The target, a YbaB/EbfC DNA-binding family protein from Amycolatopsis: MTDPFAEKNAELLRHADDVAEKARRYQEMRAGLATVAVTESSPDGAVTVTVDASGLLTGLRIEDRGAPQPGRQVAATVLATLRRAQSRLPQLAAEVMRSIEDDPAAVDEALAGYRDRFPEPPPADVVTSPAPSPAMNARADNGAWGTRR

The starting design, a 94-residue minibinder: SQRRQLNRNAARYLRRVERFLAAIADDDDDDDFGFDDDDDDDFDDLTDDELEDQFDRTLDYIERRMRRGANPNTGFFGFKLLKELIDKLRRILR

Here is the predicted structure of the unmutated complex.
């Protein structure tokens, strides 16, 4: 009869090999994602932003287009352009993740985190509903206990 | 006892993975991940409760580190790898 403790030790060693392989794939995925960058411009080209795979703003250029614009308008354009750039990240990250990770469920879980942080912007359009508690109060949503209850 | 030695071996192994993931969360200073190093830093033999405490502490630490890291989305994969490791260690050790 096989010694149960010797069997458990042997299984720990086999598990170590499996984890080492997964850790190497994680390094490859991190390195591949580190190459992801998105550059977006406002429709008139006056604002150009670049974000990295974490969504960090790494480049910003603002061109003069003749007469000075109010700073409030420039800031709004920057934020809109930034959000559009960030919304591209889930698809680009998915391409990298799928090239390395064989388990589609793990990729889907990771993409959910990207989509939560970088949602597709709403279509520009008809409703400017001035929701008095928009995403501002939604920060409490992160902590499910900060909900309406 | 052999049980406590198994638990110590699992904890030593977990520490190696923890160091690897923490380094990746910061700056990827770690050259290579491997178990070819001798991991015989003298860990004390552990009871089952002590091992479970170590699992919980490691999960909490890595989760927080990955959220603050430069790329939180790859941190999700690191945290998921750690959870899978711990779940499998629990199965092996039962």
């Amino acid at each position: 009869m096989t010694d149960p403790f010797a069997e458990k030790n042997a299984e720990l060693l086999r598990h170590a090999d499996d984890v080492a392989e997964k850790a190497r794939r994680y390094q490859e995925m991190r390195a591949g994602l580190a190459t992801v960058a998105v550059t977006e411009s406002s429709p008139d080209g006056a604002v150009t932003v670049t974000v990295d795979a974490s969504g960090l703003l790494t480049g910003l250029r603002i061109e003069d287009r003749g007469a000075p614009q109010p700073g409030r308008q420039v800031a709004a354009t920057v934020l809109a352009t930034l959000r559009r750039a960030q919304s591209r990240l889930p698809q680009l990250a998915a391409e990298v993740m799928r090239s390395i990770e064989d388990d589609p469920a793990a990729v889907d879980e990771a993409l959910a985190g990207y989509r939560d942080r970088f949602p597709e912007p709403p279509p520009a359009d008809v409703v400017t509903s001035p929701a008095p508690s928009p995403a501002m109060n939604a920060r409490a949503d992160n902590g499910a206990w900060g909900t309406r209850r | 006892s052999q049980r406590r030695q198994l638990n110590r071996n699992a904890a030593r192994y977990l520490r190696r993975v923890e160091r690897f993931l923490a380094a990746i969360a910061d700056d990827d200073d770690d050259d290579d991940f491997g178990f070819d190093d001798d991991d015989d830093d003298d860990f004390d033999d552990l009871t089952d409760d002590e091992l479970e405490d170590q699992f919980d502490r490691t999960l909490d630490y890595i989760e927080r580190r990955m959220r603050r890291g430069a790329n939180p989305n790859t941190g999700f994969f690191g945290f998921k790898l750690l959870k899978e490791l711990i779940d499998k260690l629990r199965r092996i050790l039962r």

The site runs along a helical stretch of the target from Phe5 to Leu33, with a neighbouring helical surface around Ala106, Glu109, Ala110 and Tyr114. The binder meets it mainly through its first and fourth helices. All structures and outcomes here are computed, so they are plausible predictions that no measurement has confirmed. Each mutant is made from, and compared with, the best binder so far, called the template.

The mutant Y13K with N71D ranks far lower than the starting design and has no reliable bound model. Binder Tyr13, in the first helix, lies against target His15, Ala16 and Val19, whereas loop position 71 has no steady partner. A charged lysine may suit this largely nonpolar patch poorly.

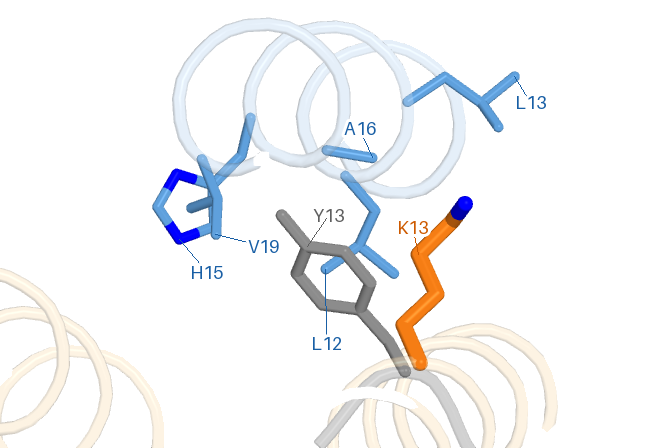
Y13K, overlaid on the template's pose near target His15, Ala16 and Val19, with the old side chain gray, the new one orange and target residues blue. Here and below, any dashes link polar atoms that lie close in one sampled model; the discussion ignores those that don't recur across predictions.

V17I, I24V, D28A and K80Y together rank lower. In the template, binder Ile24 rests against target Tyr26 and Arg30, and binder Lys80 against target Ala106. The mutant cannot be placed with confidence, so its contacts offer no explanation.

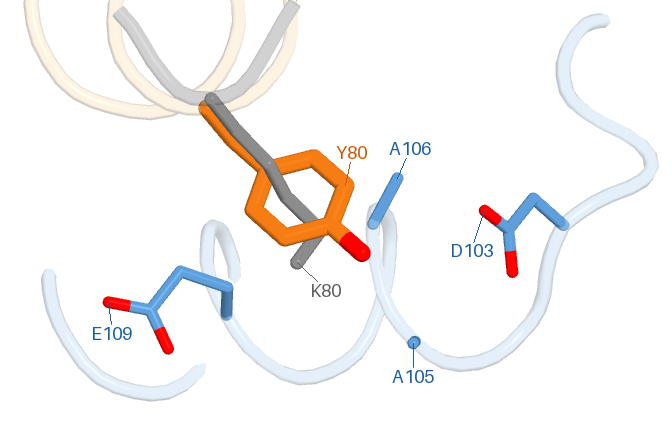
K80Y beside target Ala105, Ala106 and Glu109.

With Y13V and A23M, the design ranks higher and becomes the template. Binder Val13 gives up the tyrosine's hydrogen bond to the target His15 backbone and sits against target Leu12, His15 and Ala16. Binder Met23 reaches target Tyr26, Gln27 and Arg30, where alanine makes no steady contact, and binder Arg16 gains a hydrogen bond to the target Ala16 backbone. A compact side chain at 13 and a longer one at 23 may seat the first helix better, though their effects are not separated.

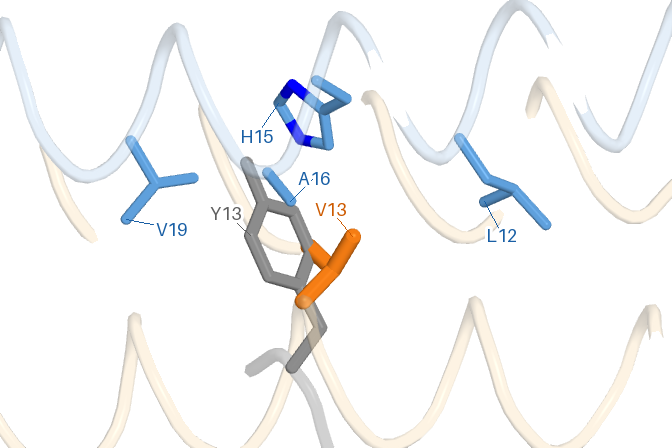
Y13V with target Leu12, His15, Ala16 and Val19.

Combining A10S, V13L, D30Y and L85Y gives a mutant that ranks far lower, with no dependable pose. The template's Val13 and, in the fourth helix, its Leu85 both touch target His15. Enlarging both may crowd this part of the interface.

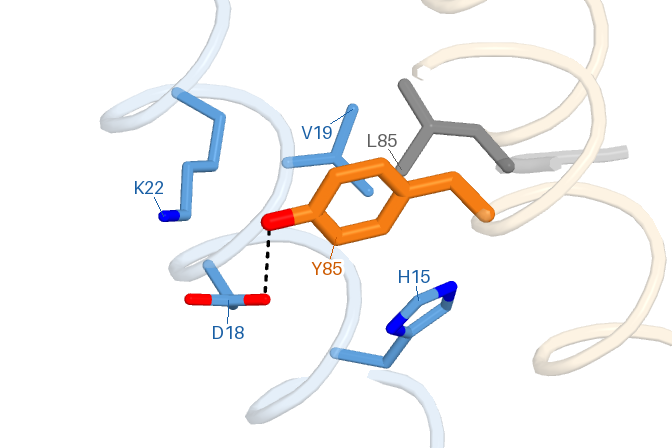
L85Y near target His15, Asp18, Val19 and Lys22.

The mutant carrying M23F, E84D, L85F and I92L ranks lower. Binder Phe23 still meets target Tyr26 and Gln27, but its backbone hydrogen bond to target Arg30 is gone. Near the end of the fourth helix, binder Leu92 lacks isoleucine's packing against target Lys8 and His15. These losses may explain the drop.

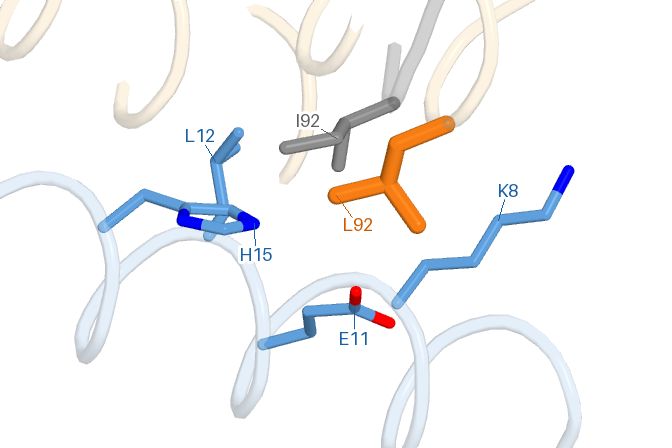
I92L among target Lys8, Glu11, Leu12 and His15.

R16Y, E84D, L85V and I92V rank lower as a set. Binder Tyr16 loses arginine's salt bridge to target Asp17 and its hydrogen bond to the target Ala16 backbone. Neither new valine reaches target His15, so lost charge pairing and thinner packing could both contribute.

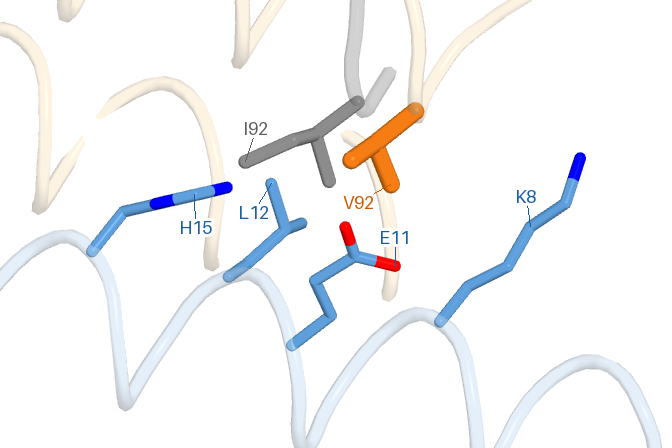
I92V with target Lys8, Glu11, Leu12 and His15.

With N73V, F76N, K80Y and L85A, the mutant ranks higher, and all four mutations enter the template. Binder Val73 loses hydrogen bonds to target Ala53 and Arg117, while binder Asn76 picks up target Ala110. Binder Tyr80 trades a salt bridge with target Glu109 for packing across Ala106 and Glu109. Around the smaller Ala85, binder Glu84 and Lys88 form salt bridges with target Lys22 and Asp18, respectively, perhaps because the fourth helix can settle closer. K80Y also occurs in an earlier, lower-ranking mutant, and no single mutation can take the credit.

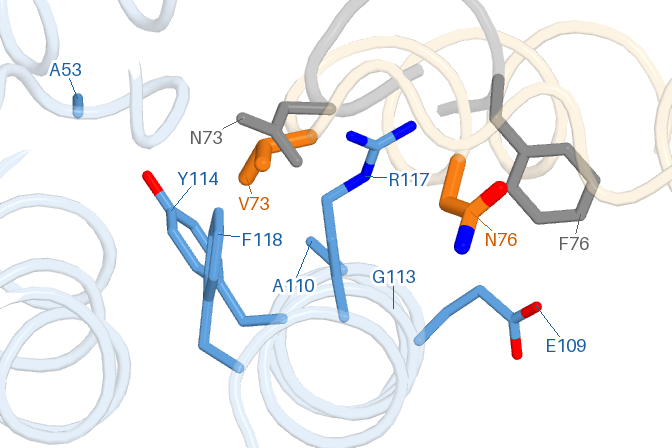
N73V and F76N near target Ala53, Ala110, Tyr114 and Arg117.

D32H with L93Q ranks about level with the template and is not kept. Binder position 32 has no steady target contact in either form, and Gln93 loses only leucine's glancing contact with target Lys8 and Leu12. Both positions appear peripheral.

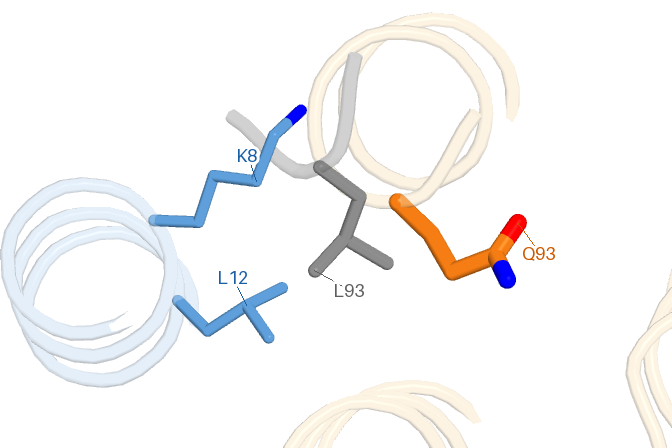
L93Q beside target Lys8 and Leu12.

Q2N, L6S, E84D and I92F leave the rank essentially unchanged, and the template stays. Binder Ser6 gives up leucine's packing around target Phe5 and Leu12, and binder Phe92 retains only target Glu11 and Leu12. New hydrogen bonds, from binder Asn2 to target Asp3 and from binder Ser6 to target Asn9, may compensate.

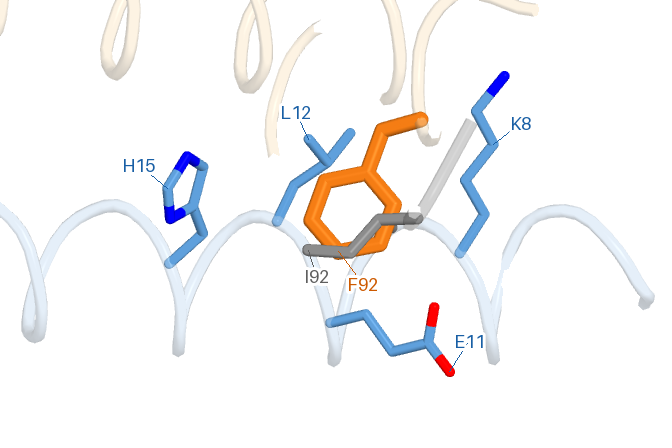
I92F with target Lys8, Glu11, Leu12 and His15.

The pair P72G and V73N ranks higher and is carried forward. Where valine rests against target Tyr114, the restored binder Asn73 lies against target Leu33, Ala53 and Ser54 and makes a backbone hydrogen bond to Tyr114. Binder Met66 and Asn76 gain contacts with target Glu109. Since replacing Asn73 is also part of an earlier gain, context probably matters: glycine in place of rigid proline may let the loop position asparagine more favorably.

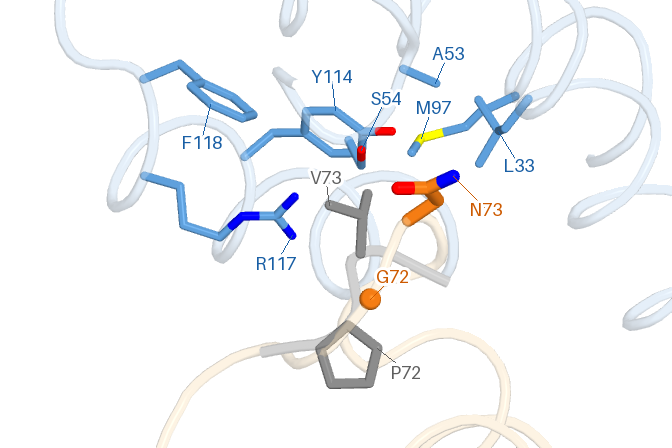
V73N and P72G near target Leu33, Ala53, Ser54 and Tyr114.

Q2D, V13R, I24V and I92V together rank far lower, and the bound arrangement becomes uncertain. Arginine puts a long, charged side chain where binder Val13 fits against target Leu12, His15 and Ala16, recalling Y13K. Shortening the two isoleucines may also cost packing at target Tyr26 and His15.

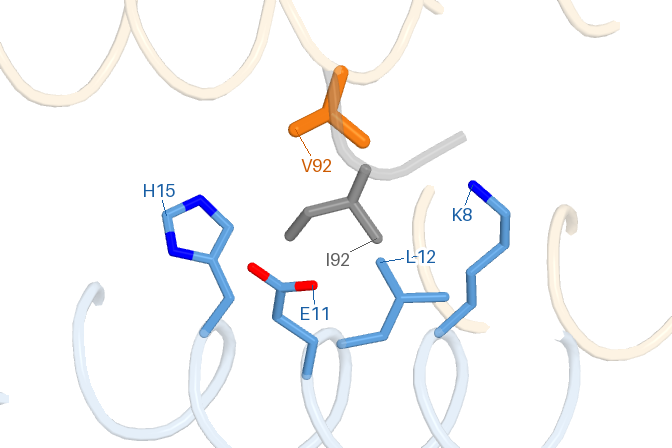
I92V, overlaid on the template's pose, with target Lys8, Glu11, Leu12 and His15.

The mutant N71D with F77W ranks lower. Binder Trp77 keeps phenylalanine's neighbours, including target Tyr26, Met29, Ala106 and Ala110, and adds a hydrogen bond to target Glu101. Binder position 71 still has no steady partner, so the contacts do not explain the decline.

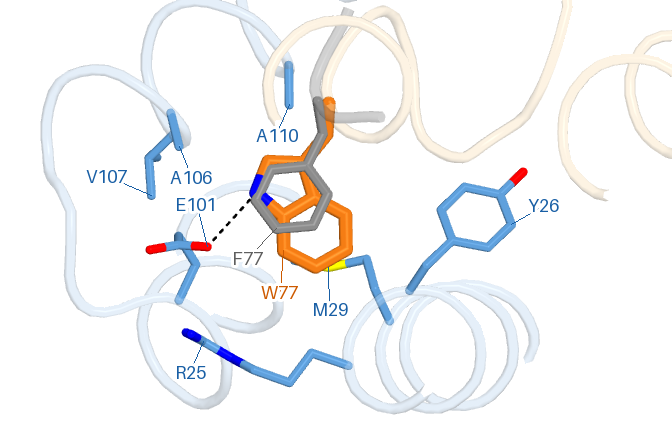
F77W among target Tyr26, Met29, Glu101 and Ala110.

Q2G, R3F, A70T and L93D rank far lower in combination. Binder Phe3 takes over packing against target Phe5 from Gln2, but in the loop, binder Thr70 loses alanine's contact with target Gly113. Nearby, binder Asn73 loses its contacts with target Leu33 and Tyr114, suggesting that the branched threonine may displace the loop.

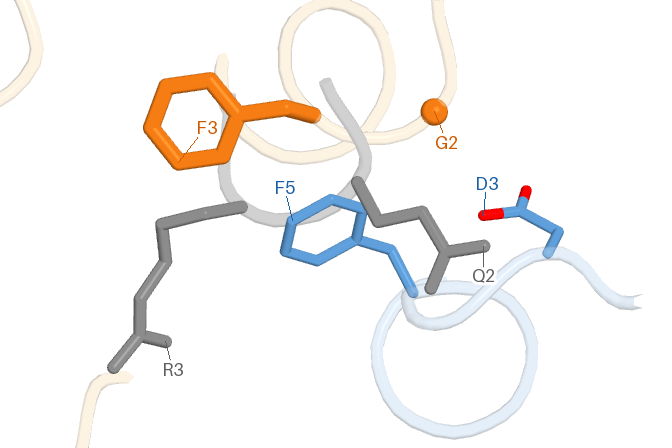
Q2G and R3F beside target Asp3 and Phe5.

Paired with N7L, F77W ranks lower again. Binder position 7 stays off the interface and Trp77 keeps phenylalanine's partners, while binder Met66 and Asn76 lose their hold on target Glu109. The two results with F77W suggest that tryptophan is too bulky between these target helices, although it is never tested alone.

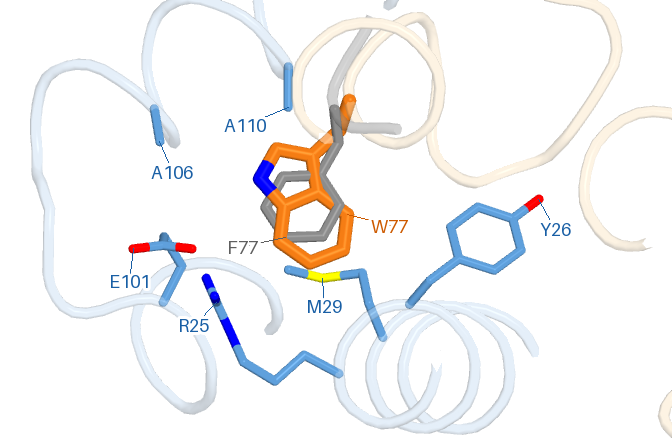
F77W with target Arg25, Tyr26, Met29 and Ala106.

With F20P, T74Q, I92L and R94N, the mutant ranks far lower and has no well-defined placement. In the template, binder Phe20 covers target Lys22, Ala23 and Tyr26, and binder Thr74 meets target Tyr26, Met29 and Arg30. Proline removes an aromatic ring and probably distorts the first helix, though the other mutations may contribute.

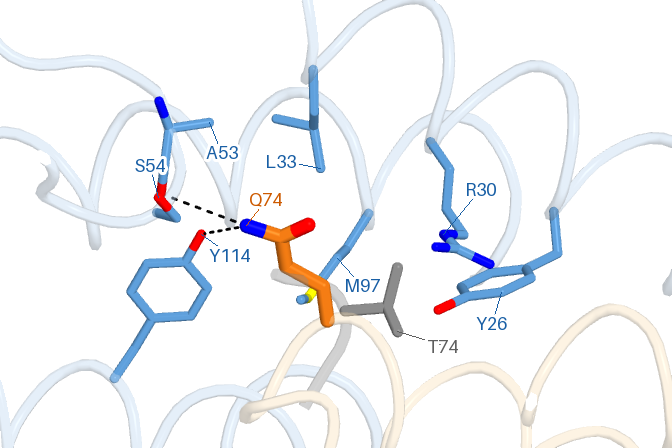
T74Q near target Tyr26, Arg30 and Leu33.

R16A with T58Q ranks lower. Binder Ala16 still touches target Val19 but loses the salt bridge to target Asp17 and the hydrogen bond to target Ala16. Binder position 58, in the third helix, has no steady partner in either form, making the missing arginine the likelier cause.

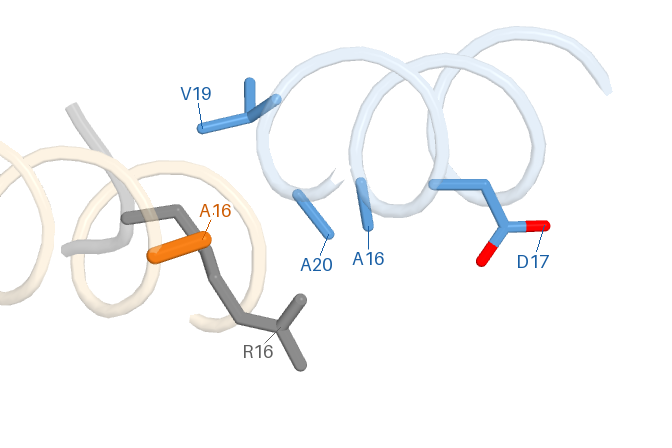
R16A beside target Ala16, Asp17 and Val19.

The mutant combining R3M, Q5H, N9K and D27G ranks far lower, and its complex cannot be modelled reliably. In the template, binder Asn9 hydrogen-bonds to target Asn9, while binder Asp27 hydrogen-bonds to target Tyr26 and forms a salt bridge with target Arg30. Replacing these polar anchors may loosen the first helix at both ends.

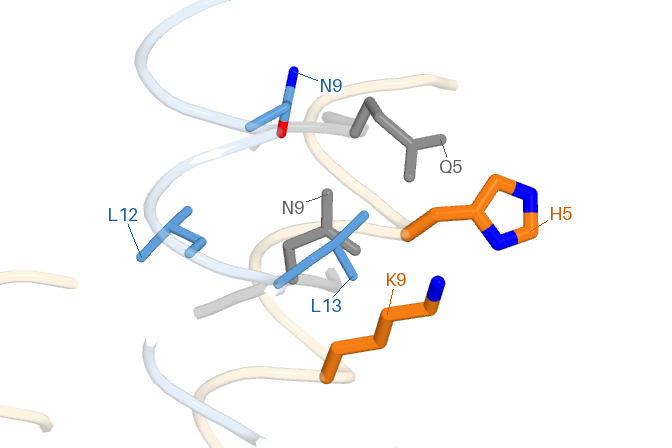
N9K and Q5H, overlaid on the template's pose, near target Asn9, Leu12 and Leu13.

The best design carries Y13V, A23M, P72G, F76N, K80Y and L85A, with Asn73 restored. It ranks far higher than the starting design, and its interface is predicted with confidence.

Its sequence: SQRRQLNRNAARVLRRVERFLAMIADDDDDDDFGFDDDDDDDFDDLTDDELEDQFDRTLDYIERRMRRGANGNTGNFGFYLLKEAIDKLRRILR

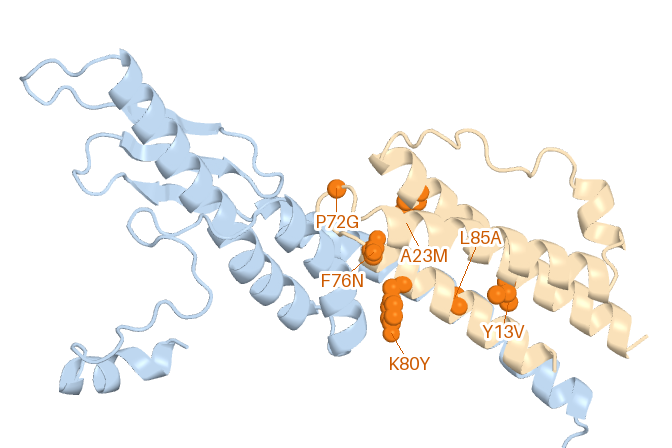
The whole final complex, with the target pale blue, the binder pale orange and side chains that differ from the start as orange spheres.

The predictions favor a nonpolar core flanked by complementary charges, though every mutation is judged in combination. In the binder's first helix, this means compact Val13 against target Leu12 and His15, with Phe20, Met23 and Ile24 around target Tyr26. In the fourth, it means Phe77 between the target helices, Tyr80 over target Ala106, a small Ala85, and Ile92 near target Leu12. Binder Arg16, Asp27, Glu84 and Lys88 pair with target Asp17, Arg30, Lys22 and Asp18, respectively. Around the binder's loop, the models prefer small residues at 70 and 72 and asparagines at 73 and 76. They disfavor positive charge at 13, loss of arginine at 16, proline at 20, tryptophan at 77 and aromatic bulk at 85.